# Reading an Acidic, Loop-Rich Surface on RsmG

The target is the ribosomal RNA small subunit methyltransferase G (RsmG) from Gammaproteobacteria, an enzyme that methylates ribosomal RNA. The surface covered here is built mostly from loops. Aspartates and glutamates give much of it a negative charge, but arginines lie among them, and there are small apolar spots around a proline and an alanine. The binder is a minibinder that meets this surface with two helices and the loops beside them. Both the structures and the outcomes below are computed, the latter from a model's own rating of each interface; nothing has been measured, and whether any design really binds is unknown.

Target sequence: MAQPHIQPPPLQRLTDGIARLGLSLPPDAPARLLAYQAELQKWNLAYNLTAVRDPEEMLVRHLLDSLSLLPLLDALCAARPDGAPRILDVGAGAGLPCIPLAIARPDWALTGLDSNGKKARFMRHVQRSLGLDNFSVIEGRVEAVPTGEGYDFITSRAFASLEDFFQLTAGLLADDGIWLAMKGKLEAGELAAVPAGVAILETRPLRVPGLHEERHAVIAKPKKK

Starting binder sequence: MKEEKLRELKRFARAFLRLYEENPSSPNQDEKRTRRIARRAIEVEKTEEQIEILYRKLERRYKGLPKPEREALKRYVEEEKKKD

Computed backbone of the complex, before any changes:
Amino acid sequence: MAQPHIQPPPLQRLTDGIARLGLSLPPDAPARLLAYQAELQKWNLAYNLTAVRDPEEMLVRHLLDSLSLLPLLDALCAARPDGAPRILDVGAGAGLPCIPLAIARPDWALTGLDSNGKKARFMRHVQRSLGLDNFSVIEGRVEAVPTGEGYDFITSRAFASLEDFFQLTAGLLADDGIWLAMKGKLEAGELAAVPAGVAILETRPLRVPGLHEERHAVIAKPKKK
Amino acid sequence: MKEEKLRELKRFARAFLRLYEENPSSPNQDEKRTRRIARRAIEVEKTEEQIEILYRKLERRYKGLPKPEREALKRYVEEEKKKD
Repeated sequence: MAQPHIQPPPLQRLTDGIARLGLSLPPDAPARLLAYQAELQKWNLAYNLTAVRDPEEMLVRHLLDSLSLLPLLDALCAARPDGAPRILDVGAGAGLPCIPLAIARPDWALTGLDSNGKKARFMRHVQRSLGLDNFSVIEGRVEAVPTGEGYDFITSRAFASLEDFFQLTAGLLADDGIWLAMKGKLEAGELAAVPAGVAILETRPLRVPGLHEERHAVIAKPKKK
Repeated sequence: MKEEKLRELKRFARAFLRLYEENPSSPNQDEKRTRRIARRAIEVEKTEEQIEILYRKLERRYKGLPKPEREALKRYVEEEKKKD
């Protein structure tokens, strides 16, 4: 079994992971991502925002894991006529993946939705302290969110079934909107339970630098009537 | 016709860009996104389906505007028709 060795500095590990993902980020994004992680570490002591307490684990399991969506999201955005999307993250918790995505893509509009007051308060704190002009927080249940213009992408790391995710959020999608669900292990029967009105476009394994666990993205859209 | 729908989209998009030029403020997320949609509607080659998608996105933004801005936008669209 391999023994742990002295880790490179966090900034170097993060930039190496970003490079392994093939990403181009704003020059200040790595520092801002680590500032977000520092706030998460600090608040987690009192608020139990995440079960991941080790800072080195947070870098991989939270920051790089969130950024691992970007190759897919960038490709989906490039295929769209409207460019930079509005994204709703349902069950955003401490802002994962929505805050790392907002830092990485300042032209995108990210909204983190969570009904938990402590998590919403934390996300608002990060929004203000990092000056995330492209990030918003909605505190509440998904059923109570006004439909408005809709979202180009709706993401979730929350652990509702795919069926529940699609059913609860369908009214929040833009006309050309796409669901993107992050899953660890994809259970054989879960895709079979997808409502008849939903088309699965792709199930893609995600590579998270430094993580050896399974990660998948399920991409879906409503079927046209 | 695709060509007529594209002209309508471009008029709508130019009217939106004018609305924000004549009412300058610190743009919020919605204004920034609308400007981007409008610029892409003018500049990027599109299929007929994409023309319809962009038109509906601008139409939804229009419906969400306060009444004075909706009325101004209607005037700007009419003025764009006179140009082309």

In the starting model, the binder's helix 2 places Gln29 against the target's Ala109 and Asn134, Arg33 among Asp82, Glu149 and Asp152, and Arg40 by Pro81. Helix 3 adds Gln50 and Leu54 near Pro81, Lys57 among several aspartates, and Arg56, Arg60 and Arg61 near Asp175 and Glu149. Each mutant below is compared with the parent, the best design so far.

## The loops flanking helix 2

What happens with lysine in place of Ser25, in a loop before helix 2, and aspartate in place of Ile42, near that helix's far end?

The double mutant is predicted to improve binding and becomes the parent. Neither position has a steady contact with the target before or after. Elsewhere, the binder's Arg33 and Arg60 gain hydrogen bonds to the backbone of Ala84 and Leu173, while Arg36 loses its salt bridge with Asp107. These mixed shifts don't explain the gain, and the two mutations can't be told apart.

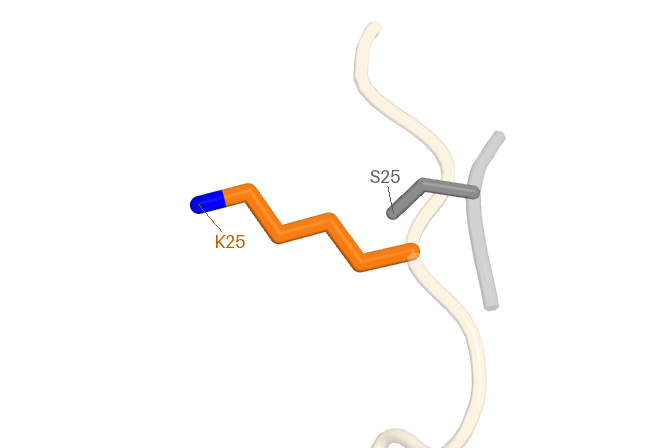
Lysine in place of Ser25, with the old side chain gray and the new one orange; no target residue is close enough to be drawn in blue. Each close-up shows one of several predicted models, with close polar atoms joined by dashes; the text goes by what most predictions agree on, which may be fewer bonds.

The binder's Lys46 lies in the loop between helices 2 and 3, against the target's Pro81. What does phenylalanine in place of Lys46 do?

This mutant is a better predicted binder than its parent, and it is carried forward. Lys46 already touches Pro81, and Phe46 keeps that contact. A likely reason for the gain is that an aromatic ring suits an apolar proline better than a charged chain does. Nearby, Arg40 gains a hydrogen bond to the backbone of Pro81, though Arg61 loses some packing against Glu149.

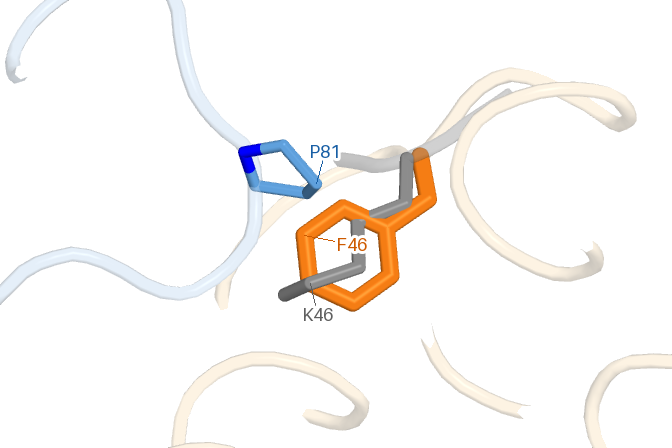
Phenylalanine in place of Lys46, shown with the target's Pro81.

## Helix 3 and the start of helix 2

Arg61, on helix 3, faces the target's Glu149. Can tyrosine in place of Arg61 do the same work?

The mutant is expected to reduce affinity sharply, so the parent stays. Arg61 forms a salt bridge with Glu149. The model of the mutant is too uncertain to show what Tyr61 touches, but tyrosine has no positive charge to offer a glutamate, which probably contributes to the drop.

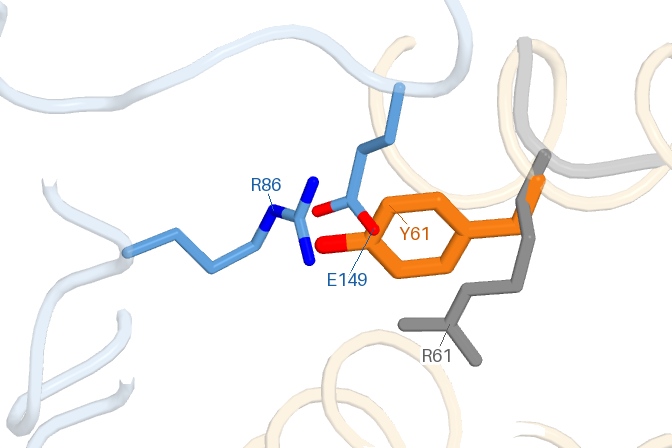
Tyrosine in place of Arg61, laid onto the earlier design's pose, with the target's Arg86 and Glu149.

Gln29 and Asp30 sit side by side at the start of helix 2. What follows from tyrosine in place of Gln29 together with proline in place of Asp30?

Together they make a much poorer predicted binder, and the parent is kept. Gln29 packs against Ala109 and Asn134, and its side chain hydrogen-bonds to the backbone of Asp133; Tyr29 holds none of this steadily. Asp30 had its negative charge close to Glu149, and Pro30 removes that charge but hardly meets the glutamate. The lost contacts at position 29 may account for much of the fall, though the pair can't be separated.

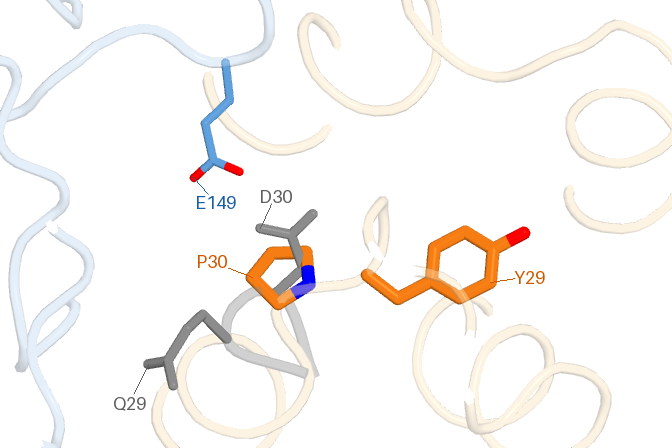
Tyrosine in place of Gln29 and proline in place of Asp30, shown with the target's Glu149.

Gln50, on helix 3, rests against the target's Pro81. Would methionine in place of Gln50 suit that proline?

It is predicted to impair binding badly, and the parent stands. The modelled pose is too unsure to say where Met50 goes. An apolar side chain beside a proline sounds reasonable, so the contacts leave this result unexplained.

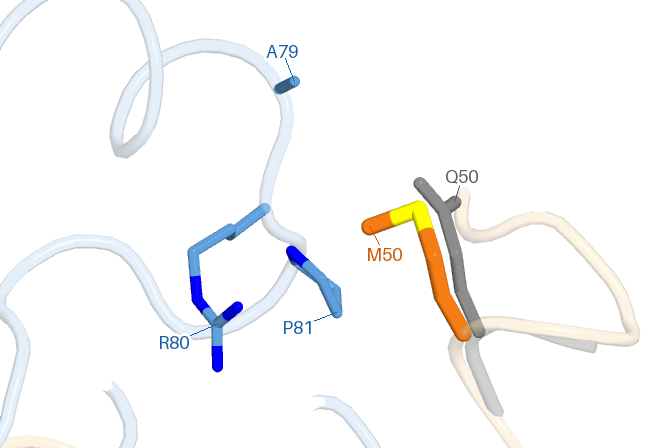
Methionine in place of Gln50, laid onto the earlier design's pose, with the target's Ala79, Arg80 and Pro81.

What if position 29 becomes apolar while position 61 stays polar but loses its charge: leucine in place of Gln29, glutamine in place of Arg61?

Affinity is expected to fall steeply, and the parent is unchanged. Leu29 leaves Ala109 and Asn134 for Ala84 and Arg86, and Gln61 has no steady contact where Arg61 had a salt bridge with Glu149. The disturbance spreads: Arg33 loses its own salt bridge with Glu149 and comes close to the like-charged Arg86. Losing positive charge near Glu149 is a plausible cause, but the share owed to Leu29 is unknown.

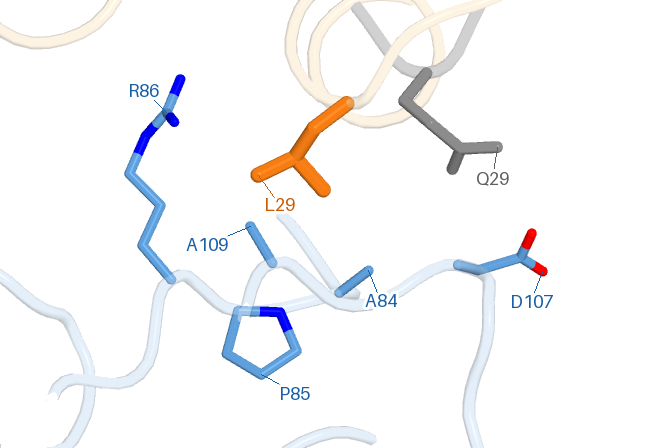
Leucine in place of Gln29, shown with the target's Ala84, Pro85, Arg86, Asp107 and Ala109.

## The Ala109 patch, Lys57 and Pro81

Position 29 can also be tested alone. What does methionine in place of Gln29 do?

This mutant is predicted to improve binding and becomes the parent. Met29 keeps the packing on Ala109 and Asn134 and adds Asp107, at the price of the hydrogen bond to the backbone of Asp133. Its long, apolar side chain probably suits the alanine well enough to outweigh that bond. The gain comes even though Arg33 loses packing on Asp82 and again nears Arg86.

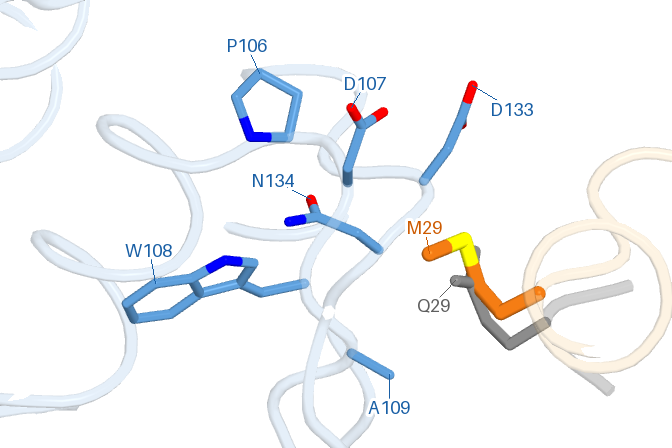
Methionine in place of Gln29, shown with the target's Pro106, Asp107, Trp108, Ala109, Asp133 and Asn134.

Lys57, in the middle of helix 3, forms salt bridges with the target's Asp82, Asp152 and Asp176. Does arginine in place of Lys57, with the same charge, serve equally well?

The mutant is a far poorer predicted binder, so the parent remains. Arg57 keeps the salt bridges with Asp82 and Asp152 but loses the one with Asp176, along with packing against Glu149. It also stays close to the like-charged Arg80. Since the charge is unchanged, arginine's larger head group may simply fit this crowded spot less well.

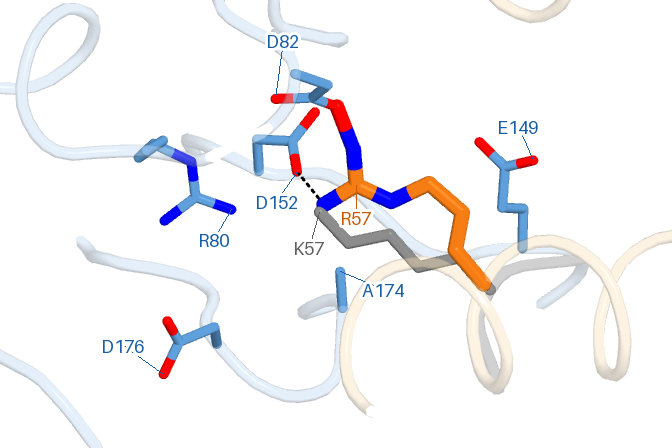
Arginine in place of Lys57, shown with the target's Arg80, Asp82, Glu149, Asp152, Ala174 and Asp176.

With Met29 now in the parent, does methionine in place of Gln50 fare any differently?

It is again expected to reduce affinity greatly, and the parent holds. This time the pose is clear, and Met50 packs on Pro81 just as Gln50 does. The direct contact therefore doesn't explain the result. Farther off, Arg40 loses a hydrogen bond to the backbone of Arg80 and Arg60 loses one to that of Gly148, while Asp30 gains a salt bridge with Arg86.

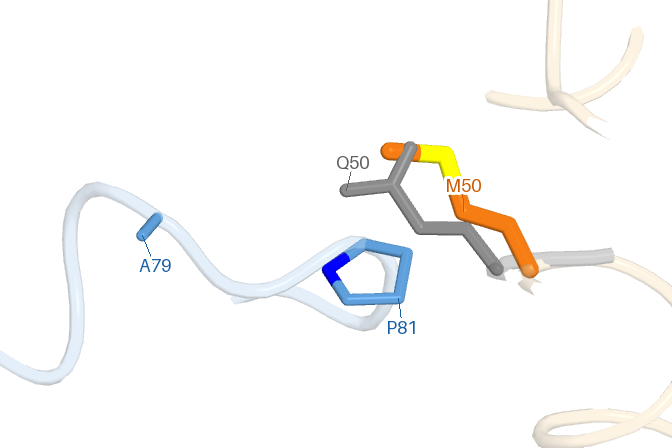
Methionine in place of Gln50 in the parent carrying Met29, shown with the target's Ala79 and Pro81.

## The loop between the helices

Val44 and Glu45 lie in the same loop as Phe46. What comes of threonine in place of Val44 and aspartate in place of Glu45?

The pair gives a better predicted binder, which becomes the new parent. Neither position touches the target steadily, before or after. Arg33 regains its packing on Asp82 and is no longer listed close to Arg86, but nothing shows that the loop mutations cause this. The reason stays open, as does the share owed to each mutation.

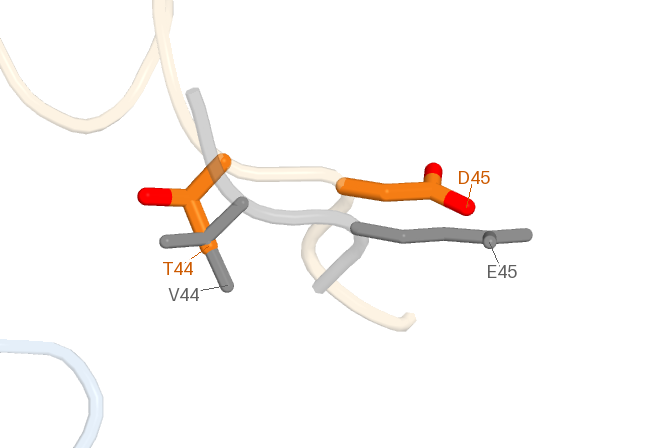
Threonine in place of Val44 and aspartate in place of Glu45; no target residue is close enough to be drawn.

## Arg33 and the acidic loops

The binder's Arg33 forms salt bridges with Asp82, Glu149 and Asp152, and Arg60 forms one with Asp175. What if both charges go, with isoleucine in place of Arg33 and serine in place of Arg60?

Binding is predicted to suffer severely, and the parent is retained. The parent's two arginines also hydrogen-bond to target backbone, Arg33 at Ala84 and Arg60 at Gly148 and Leu173. Neither new side chain can be placed with confidence. Removing two positive charges from an acidic surface likely hurts, though this mutant can't say which matters more.

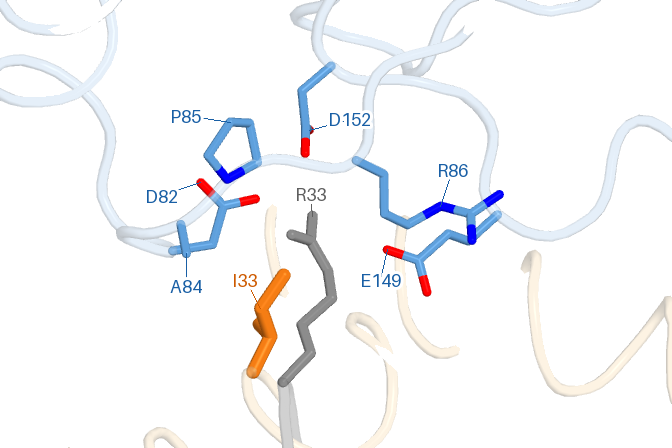
Isoleucine in place of Arg33, laid onto the earlier design's pose, with the target's Asp82, Ala84, Pro85, Arg86, Glu149 and Asp152.

Could a polar, aromatic residue hold the same place? Consider tyrosine in place of Arg33, with nothing else changed.

The mutant is a much poorer predicted binder than the parent, which stays. Tyr33 still packs on Asp82 and hydrogen-bonds to it, but the salt bridges are gone, as are the contacts with Arg86 and Glu149. Arg60 shifts too, giving up its salt bridge with Asp175 for other contacts. A neutral side chain probably can't replace a positive one among so many acids.

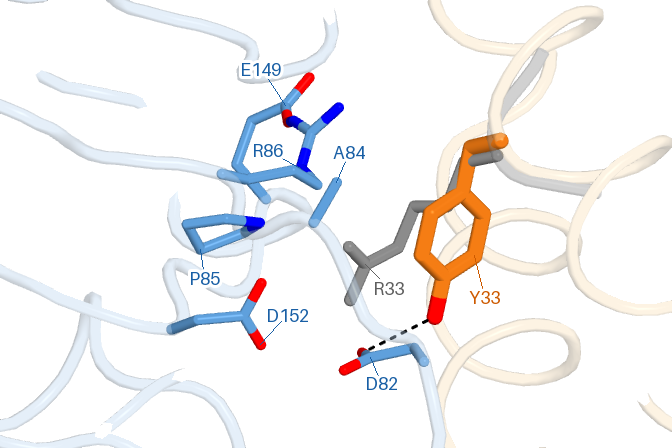
Tyrosine in place of Arg33, shown with the target's Asp82, Ala84, Pro85, Arg86, Glu149 and Asp152.

Leu54, on helix 3, packs on the target's Pro81 and Asp82. What is the effect of isoleucine in place of Leu54 alongside glutamate in place of Arg61?

Affinity is expected to drop heavily, and the parent is not replaced. The model gives no trustworthy position for either new side chain. Glu61 would put a negative charge where Arg61 pairs with Glu149, so repulsion is a fair inference. What Ile54 contributes can't be judged from this pair.

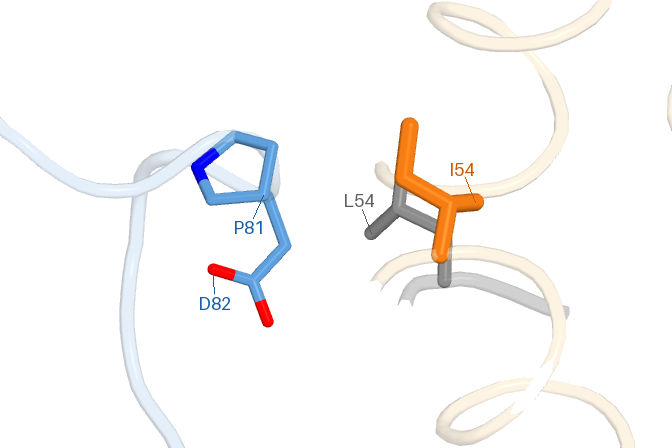
Isoleucine in place of Leu54, laid onto the earlier design's pose, with the target's Pro81 and Asp82.

## From Pro81 across to Asp175

How does the interface respond to leucine in place of Phe46 and valine in place of Arg56, a helix 3 residue near Asp175?

The double mutant is predicted to impair binding, so the parent is kept. Phe46 packs on Pro81, whereas Leu46 has only a weak contact there. Arg56 has a salt bridge with Asp175, and the uncharged Val56 only grazes it. Losing the ring, the charge or both could explain the decline.

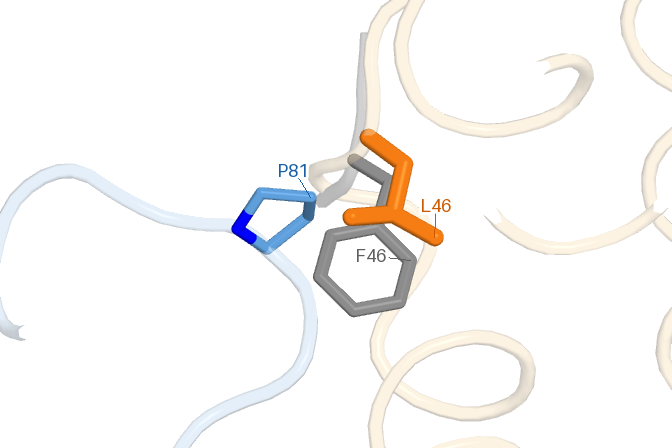
Leucine in place of Phe46, shown with the target's Pro81.

Next come two residues of helix 2. What do valine in place of Met29 and isoleucine in place of Arg33 do together?

They make a far poorer predicted binder, and the parent stands. Met29 packs on Ala109 and Asn134, and Arg33 pairs with the acids around Glu149; neither replacement has a reliable modelled position. The loss of Arg33's charge is a probable factor, while the effect of the shorter Val29 stays hidden behind it.

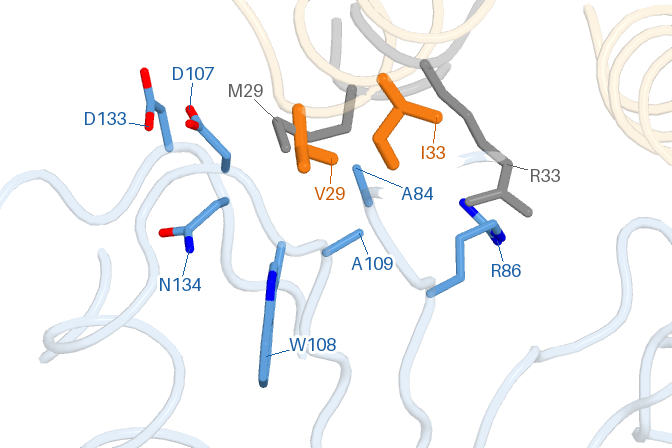
Valine in place of Met29 and isoleucine in place of Arg33, shown with the target's Ala84, Arg86, Asp107, Trp108, Ala109, Asp133 and Asn134.

Finally, does a charged side chain work beside Pro81? The mutation is lysine in place of Gln50.

The mutant is expected to reduce affinity, and the parent is unchanged. Lys50 packs on Pro81 as Gln50 does, and no other contact changes, so the listed contacts give no reason for the decline.

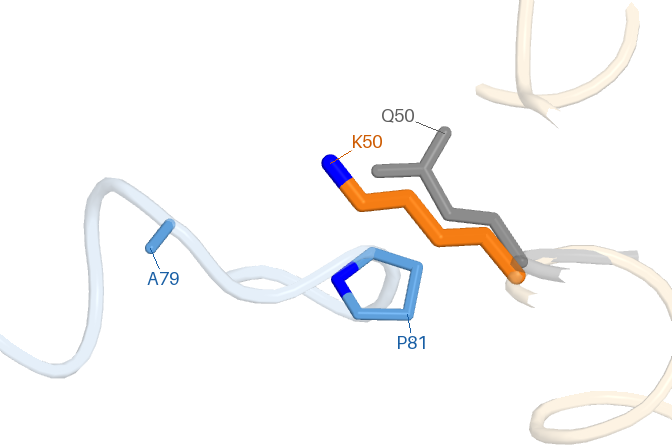
Lysine in place of Gln50, shown with the target's Ala79 and Pro81.

## The complete interface

The best design overall is the parent that gained Thr44 and Asp45, which also carries Lys25, Met29, Asp42 and Phe46. It is a far better predicted binder than the starting design, and its modelled interface is confident.

Final binder sequence: MKEEKLRELKRFARAFLRLYEENPKSPNMDEKRTRRIARRADETDFTEEQIEILYRKLERRYKGLPKPEREALKRYVEEEKKKD

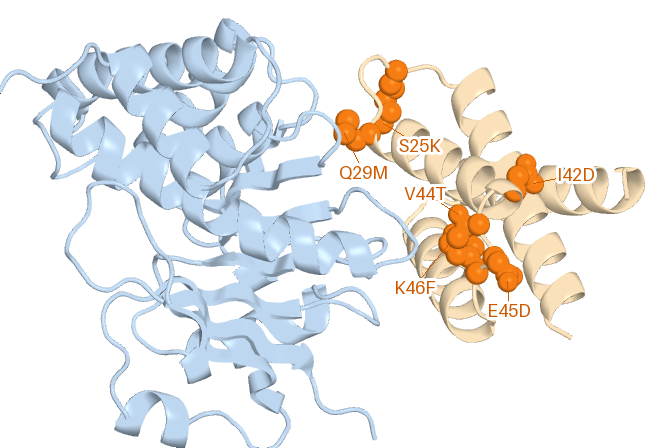
The whole final complex, with the target pale blue, the binder pale orange and the side chains that differ from the start as orange spheres.

## What this target wants from a binder

The predictions favor positive charge set among the target's acidic loops. Position 33 wants arginine: tyrosine alone does much worse, and isoleucine fails in both pairings. Position 61 also seems to want arginine, since tyrosine alone is much poorer and the pairs with glutamine or glutamate agree. Position 57 favors lysine over arginine, so matching the charge is not enough. Arg56 and Arg60 look useful for their salt bridges with Asp175, but they were only changed alongside other residues.

The apolar spots ask for something else. At position 29, methionine is favored over glutamine against Ala109 and Asn134; tyrosine, leucine and valine appear only in poorer pairs, so their own effects are uncertain. At position 46, phenylalanine is favored over lysine against Pro81, and leucine is doubtful. Position 50 is best left as glutamine, because methionine and lysine both do worse while still able to touch Pro81. Leu54 packs there as well, but its replacement was never tested alone.

The predictions also favor the changes at positions 25 and 42, and at 44 and 45, each as a pair and without direct contacts to explain them. What to avoid is clearer: neutral or negative side chains where arginine meets Glu149 and its acidic neighbors, and the assumption that keeping a contact keeps the predicted affinity.